Antibody Fv variants against a bacterial HNH endonuclease

The target is a bacterial HNH endonuclease: MSNFDNQQVKRVSEFVQKYMRDNKIDKMSADECAEILASNGILSNTVGPKPGFNFRQMLRDGRDGIIDLVDGAYQVRPKAKWIIFNNPNKKTSP

The starting Fv, with heavy chain (HC) and light chain (LC) each numbered sequentially: VH: EVQLLESGGGLVQPGGSLRLSCAASGFTFSDYDMAWVRQAPGKGLEWVSLLDGDTGKAYYADSVKGRFTISRDNSKNTLFLQMNRLRVEDTAVYFCVRGDEENPGVFDLWGRGTLVTVSS VL: DIQMTQSPSTLSASVGDRVTMTCRASQTISNNLAWYQQKPGKAPKLLIYQADILESGIPSRFSGSGSGTEFTLTISSLQPDDVATYYCQQYYSPPTFGLGTKVEIK

Folding the sequences together gives this model.
């Protein structure tokens, strides 16, 4: 059971993707995403050994299939740090 | 061949300063959080400081805040701990440690440690 | 700060015995617990993280369990190589360690 639900995942995904589009950012680290989410009141960032704990937990729960995965989330290999890509599944028409 | 090697420990008087170094090899140093954990002689383990590998922000235990500074030089694969205004209670073996990529705060690689003795 | 209390402080057992040691957190930490083994004169070595996930290269006789505030490290069949002090550590907040359980052979 996750401490998060799919409504929260959707809110987080929409915010991070909009932030990257508006600022012309191709990708962000998980901890960078956590910082903007906290500064905008979307996901708190005050627990853990360092800031970013809640967002990293959401990513792990999404990988494990307990909740939806945050849009654009990517791990190059098992246990690697997470990267969030700007619209990685976006299809473009010629 | 993945390893961490500390140096710079020694005997110093209370109020003095010391700079520890930790040479990293066998992994992509710049990708990892790095930290220092210390162990007083015959005692348990105490986390001292953590340096975020992504943001470069530093975090400190309350017992060392304002006196110790963690830093890194990625071009030399080296982590540092500048220790100022040392106290007798700072006497410990200081371990350089690497944070687990996915689980920050889990220390999956440890150096052999370097002894700092603060004594008049 | 989250305090970690380990028991017993010293544990003596025979080769082949099943041994268990416990770790209690002063508040819930969910599964954010690691176990380390430290032999005399050596650095600690990570055994288990997320309370029950065995680190790569660690013998399968080691296992962890628990969640919330109570956690257990088990060695299914004690070997001479397992003589060490074992530390638990939480990472739900700034890391803190227990005081250790020293395991000895009778």

All structures and binding outcomes here come from computation, and none has been measured.

LC Pro95 to Phe leaves predicted binding about the same. Both rings rest against target Pro49, so the larger one finds no new partner from this CDR-L3 position. The starting design remains the incumbent.

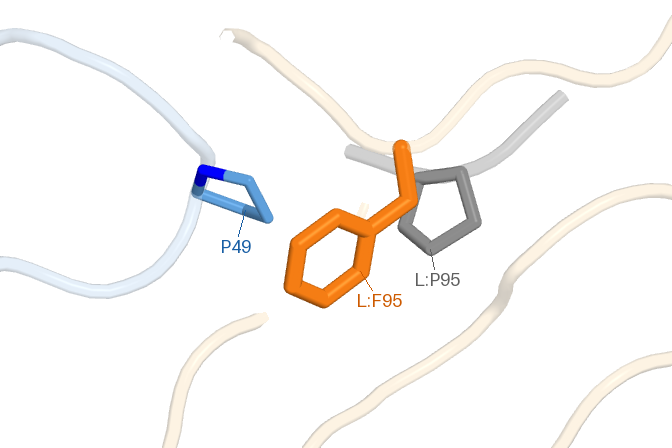
LC Pro95 to Phe beside target Pro49, with the old side chain gray, the new one orange and target residues blue. Throughout, dashed lines are the polar contacts of just the one model drawn; the text follows the consensus of the predictions, so the two can differ.

LC Tyr49 to Lys with LC Pro95 to Leu comes out level in the prediction. Leucine keeps the nonpolar contact with target Pro49. The framework tyrosine's hydrogen bond and packing with target Lys79 disappear, at no evident net cost.

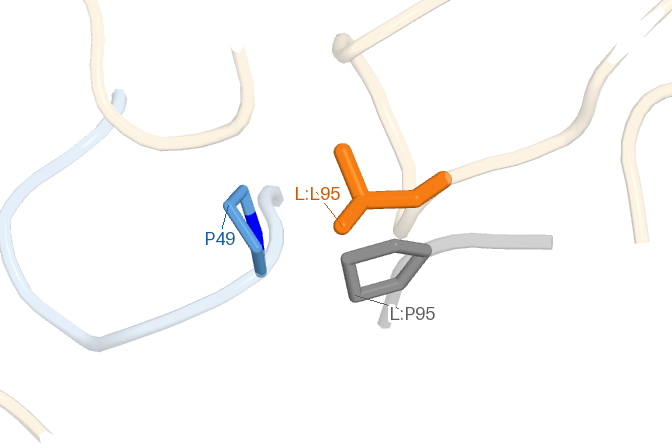
LC Pro95 to Leu beside target Pro49.

HC Asp54 to Thr, LC Asn32 to Leu and LC Tyr91 to Ile are together predicted to be neutral. In CDR-H2, threonine trades a salt bridge to target Lys81 for a hydrogen bond but removes a negative charge near target Asp31, changes that may offset each other. LC Leu32 still lies against target Phe53, and LC position 91 stays peripheral.

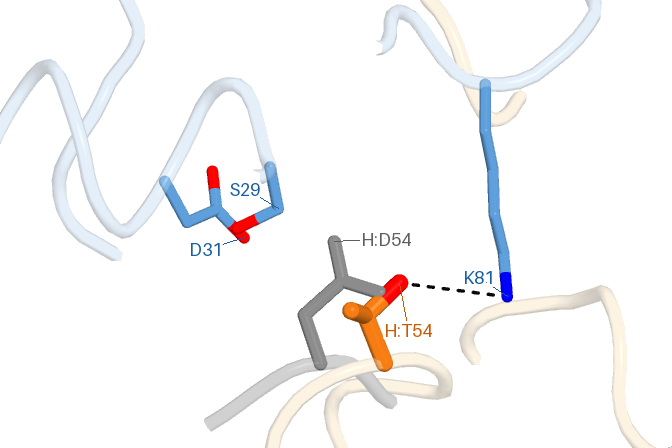
HC Asp54 to Thr with target Ser29, Asp31 and Lys81.

HC Asp100 to Gln, LC Tyr92 to His and LC Ser93 to Thr make no clear difference to the calculation. Histidine keeps a ring against target Phe53, although the backbone hydrogen bond to target Gly48 is lost. The other two positions have little contact before or after.

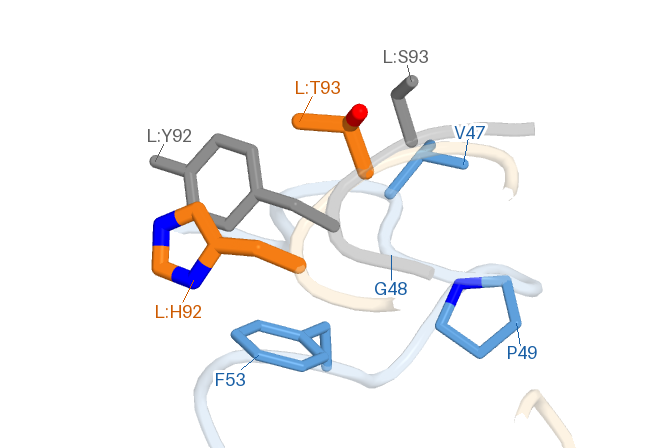
LC Tyr92 to His and LC Ser93 to Thr with target Val47, Gly48, Pro49 and Phe53.

HC Pro104 to Trp is predicted to be tolerated, without gain. This CDR-H3 residue keeps target Lys50 as a neighbor and exchanges target Arg56 for Pro49. Nearby loop residues gain contacts while HC Asp52 and LC Pro95 lose packing, so the bulk seems merely to redistribute interactions.

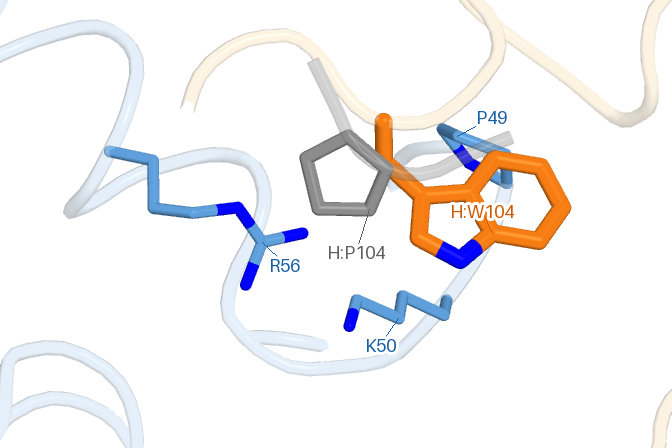
HC Pro104 to Trp with target Pro49, Lys50 and Arg56.

HC Asp52 to Glu, HC Glu101 to Gln and LC Tyr49 to Asp roughly tie with the incumbent in the prediction. HC Glu52 preserves the salt bridge to target Lys50. HC Gln101 holds target Arg77 by a hydrogen bond instead of a salt bridge, while LC Asp49 forms a new charge pair with target Lys79, perhaps compensating.

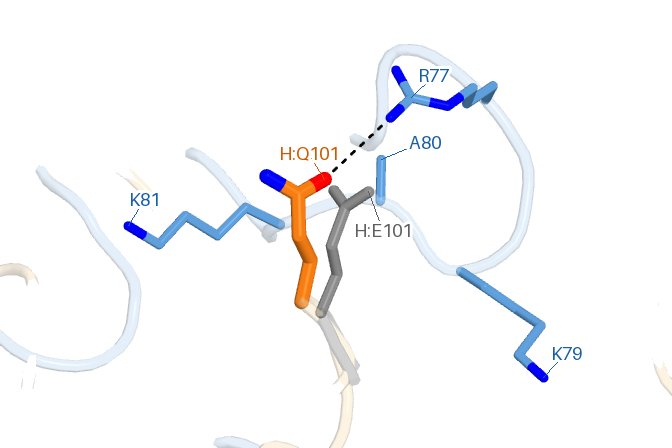
HC Glu101 to Gln with target Arg77, Lys79, Ala80 and Lys81.

HC Tyr59 to Asp, HC Glu102 to Leu and LC Tyr91 to Phe are strongly disfavored by the calculation. The variant cannot be placed reliably on the target, so only the old contacts offer clues. HC Glu102 pairs with target Arg63 and hydrogen bonds to target Gln75, which a leucine side chain cannot do, and HC Tyr59 covers target Lys50 and Pro51. Either loss could matter.

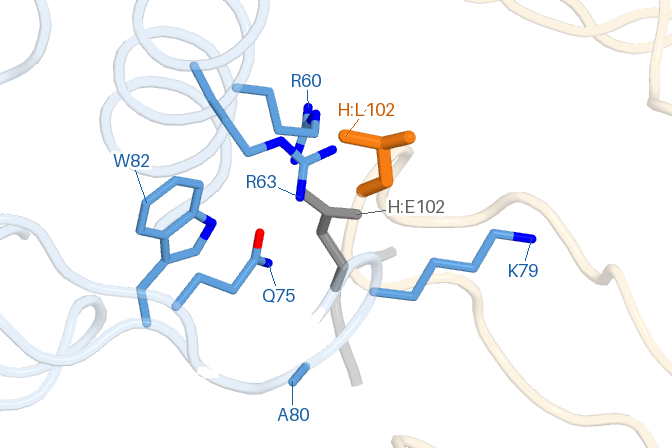
HC Glu102 to Leu with target Arg60, Arg63, Gln75 and Lys79.

HC Glu102 to Asp, HC Gly105 to Arg and LC Ser93 to Asp come out behind in the prediction, again with an uncertain binding geometry. Aspartate may be too short to reach the partners of HC Glu102, or arginine may be unwelcome near this basic surface. The effects cannot be separated, and the starting design is still the incumbent.

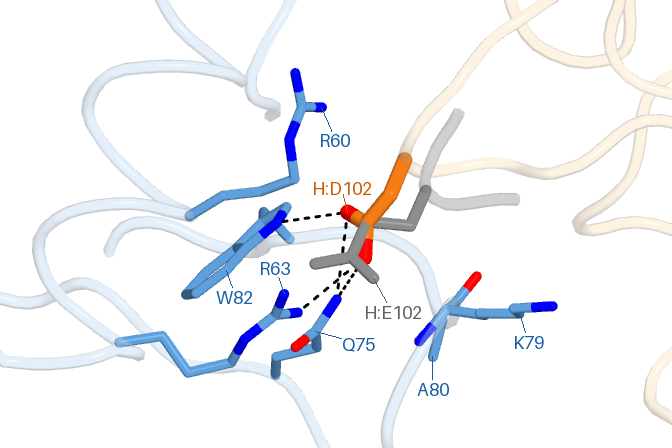
HC Glu102 to Asp with target Arg60, Arg63, Gln75 and Lys79.

HC Asn103 to Tyr is predicted to boost binding greatly. The CDR-H3 asparagine only grazes target Arg60, whereas tyrosine settles against it. An aromatic ring offers arginine a broad face for packing and cation–π attraction, which plausibly explains the gain from this single substitution. The variant becomes the incumbent.

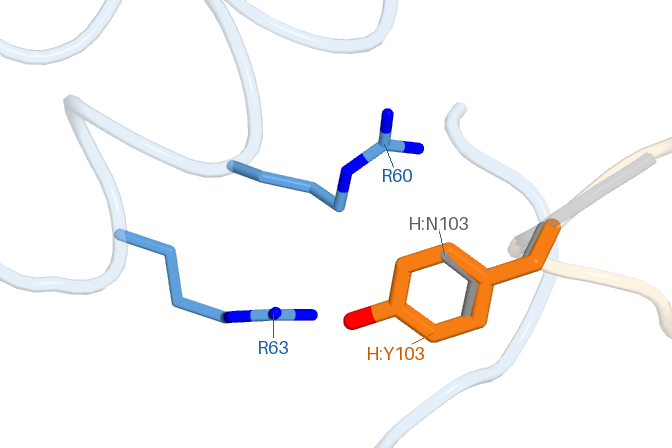
HC Asn103 to Tyr with target Arg60 and Arg63.

HC Asp31 to Glu, HC Asp52 to Ser and LC Tyr92 to Phe come out ahead in the prediction. HC Glu31, in CDR-H1, makes a backbone hydrogen bond to target Lys81. HC Ser52 hydrogen bonds to target Lys50 and removes an acid from beside target Asp31, possibly easing repulsion, while HC Asp54 takes over the lost salt bridge to that lysine. LC Phe92 retains the contact with target Phe53. All three are carried forward, with no way to credit one alone.

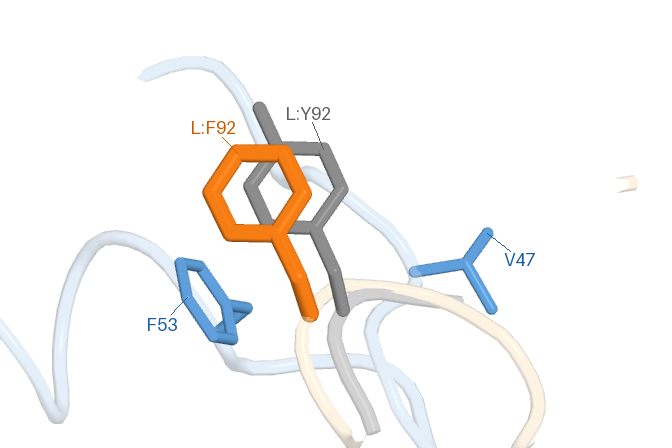
LC Tyr92 to Phe with target Val47 and Phe53.

HC Ser52 to Tyr is predicted to diminish binding sharply. The ring lies against target Lys50 and Pro51, but the serine's hydrogen bond is gone. HC Asp54 loses its salt bridge to that lysine and its packing with target Ser29, and HC Tyr59 also comes off the lysine. Since Asp, Glu and Ser are all accommodated here, the ring probably crowds a polar network.

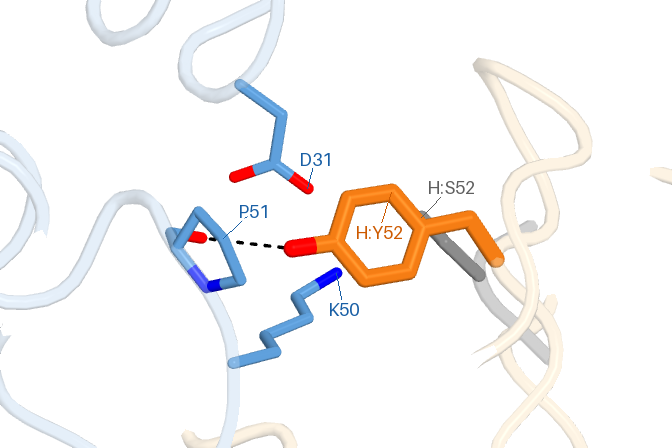
HC Ser52 to Tyr with target Asp31, Lys50 and Pro51.

HC Asp54 to Glu with HC Glu101 to Leu is favored by the calculation. The longer acid leaves target Lys50 and Lys81 to pair with target Arg56, and hydrogen bonds to target Ser29 and the backbone of Ala30 and Asp31, although that aspartate's like charge remains close. HC Leu101 gives up the salt bridge to target Arg77, stays against target Ala80 and bonds through its backbone to target Arg56. The new hydrogen bonds may outweigh the lost charge pairs. Both substitutions join the incumbent.

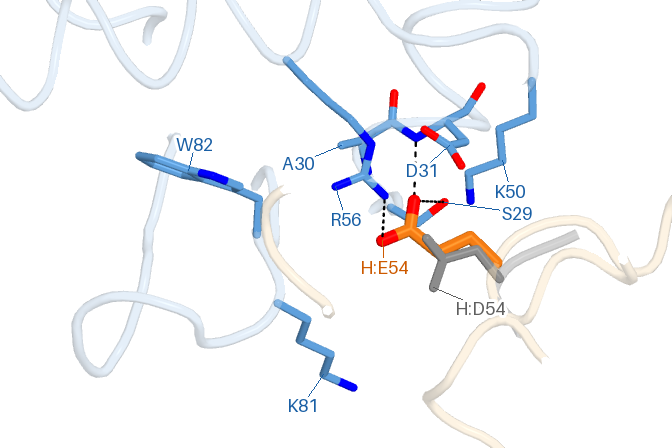
HC Asp54 to Glu with target Ser29, Ala30, Asp31, Lys50, Arg56 and Lys81.

HC Glu102 to Gln with LC Pro94 to Glu is predicted to be very damaging. Glutamine still hydrogen bonds but cannot keep the salt bridges to target Arg60 and Arg63, and target Lys79 loses its pairing with HC Asp100 and LC Glu55. LC position 94 only skirts the target in either form, so the missing CDR-H3 charge is the likelier cause.

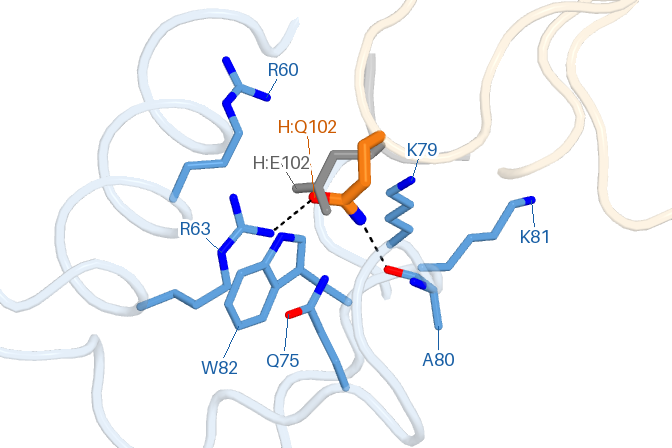
HC Glu102 to Gln with target Arg60, Arg63, Gln75, Lys79 and Trp82.

HC Asp100 to Ser falls far behind in the prediction. The incumbent's aspartate forms a salt bridge with target Lys79, which serine hardly reaches, and HC Glu102 also loses its hydrogen bond to target Trp82. Glutamine was tolerated here earlier, when there was no such bridge to lose, so the charge's value appears to depend on its surroundings.

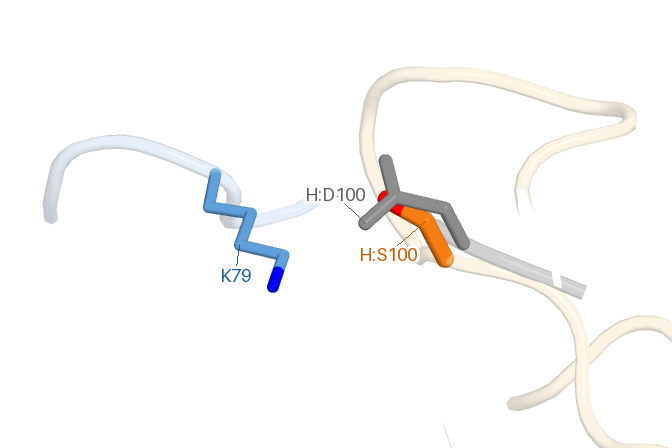
HC Asp100 to Ser beside target Lys79.

HC Leu101 to Tyr with LC Tyr49 to Met is heavily disfavored by the calculation. HC Tyr101 keeps the leucine's contacts and adds target Lys81, but HC Glu54 loses its bond to target Ala30. Target Lys79 loses its packing with LC position 49, its salt bridge to LC Glu55 and its backbone bond to HC Glu102. Because other replacements of LC Tyr49 were tolerated in the starting design, this wider disruption is a likelier explanation than the missing ring alone.

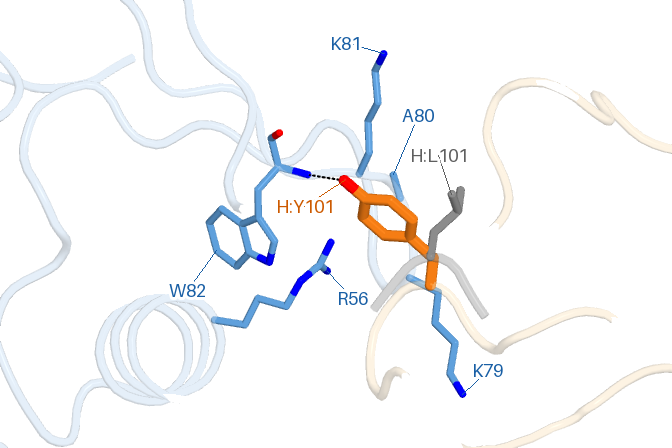
HC Leu101 to Tyr with target Arg56, Lys79, Ala80, Lys81 and Trp82.

The best design carries HC Glu31, Ser52, Glu54, Leu101 and Tyr103 with LC Phe92. It comes out far ahead of the start in the prediction, with a confidently modelled interface.

Its sequence: VH: EVQLLESGGGLVQPGGSLRLSCAASGFTFSEYDMAWVRQAPGKGLEWVSLLSGETGKAYYADSVKGRFTISRDNSKNTLFLQMNRLRVEDTAVYFCVRGDLEYPGVFDLWGRGTLVTVSS VL: DIQMTQSPSTLSASVGDRVTMTCRASQTISNNLAWYQQKPGKAPKLLIYQADILESGIPSRFSGSGSGTEFTLTISSLQPDDVATYYCQQYFSPPTFGLGTKVEIK

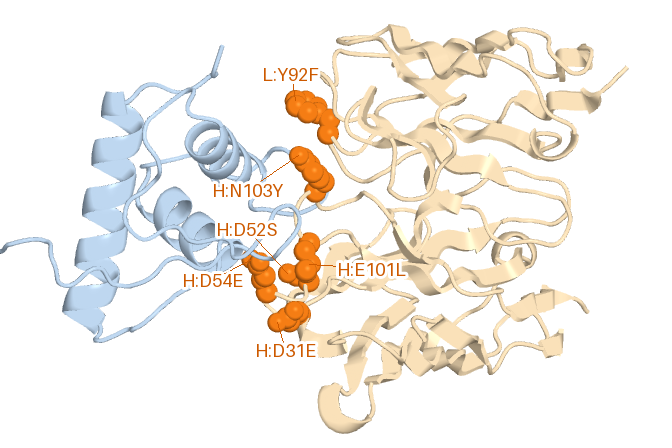
The final complex, with the target pale blue, the binder pale orange and side chains that differ from the start as orange spheres.

The predictions favor a binder that meets this target's basic residues with well-placed acids and an aromatic ring. In CDR-H3, the clearest evidence supports HC Tyr103 against target Arg60 and HC Asp100 paired with target Lys79. HC Glu102, reaching target Arg60 and Arg63, also looks worth keeping: every variant replacing it falls behind, though each has other substitutions too. In CDR-H2, the favored combinations put a small polar residue at HC 52 beside target Lys50 and a glutamate at HC 54 reaching target Ser29 and Arg56. The light chain supplies a ring at LC 92 against target Phe53 and an acid at LC 55 for target Lys79.

The calculations argue against a bulky ring at HC 52, against neutralizing HC 100 or 102 in the best design, and against disturbing the network around target Lys79. Larger hydrophobic residues at LC 95 or HC 104 bring no predicted benefit.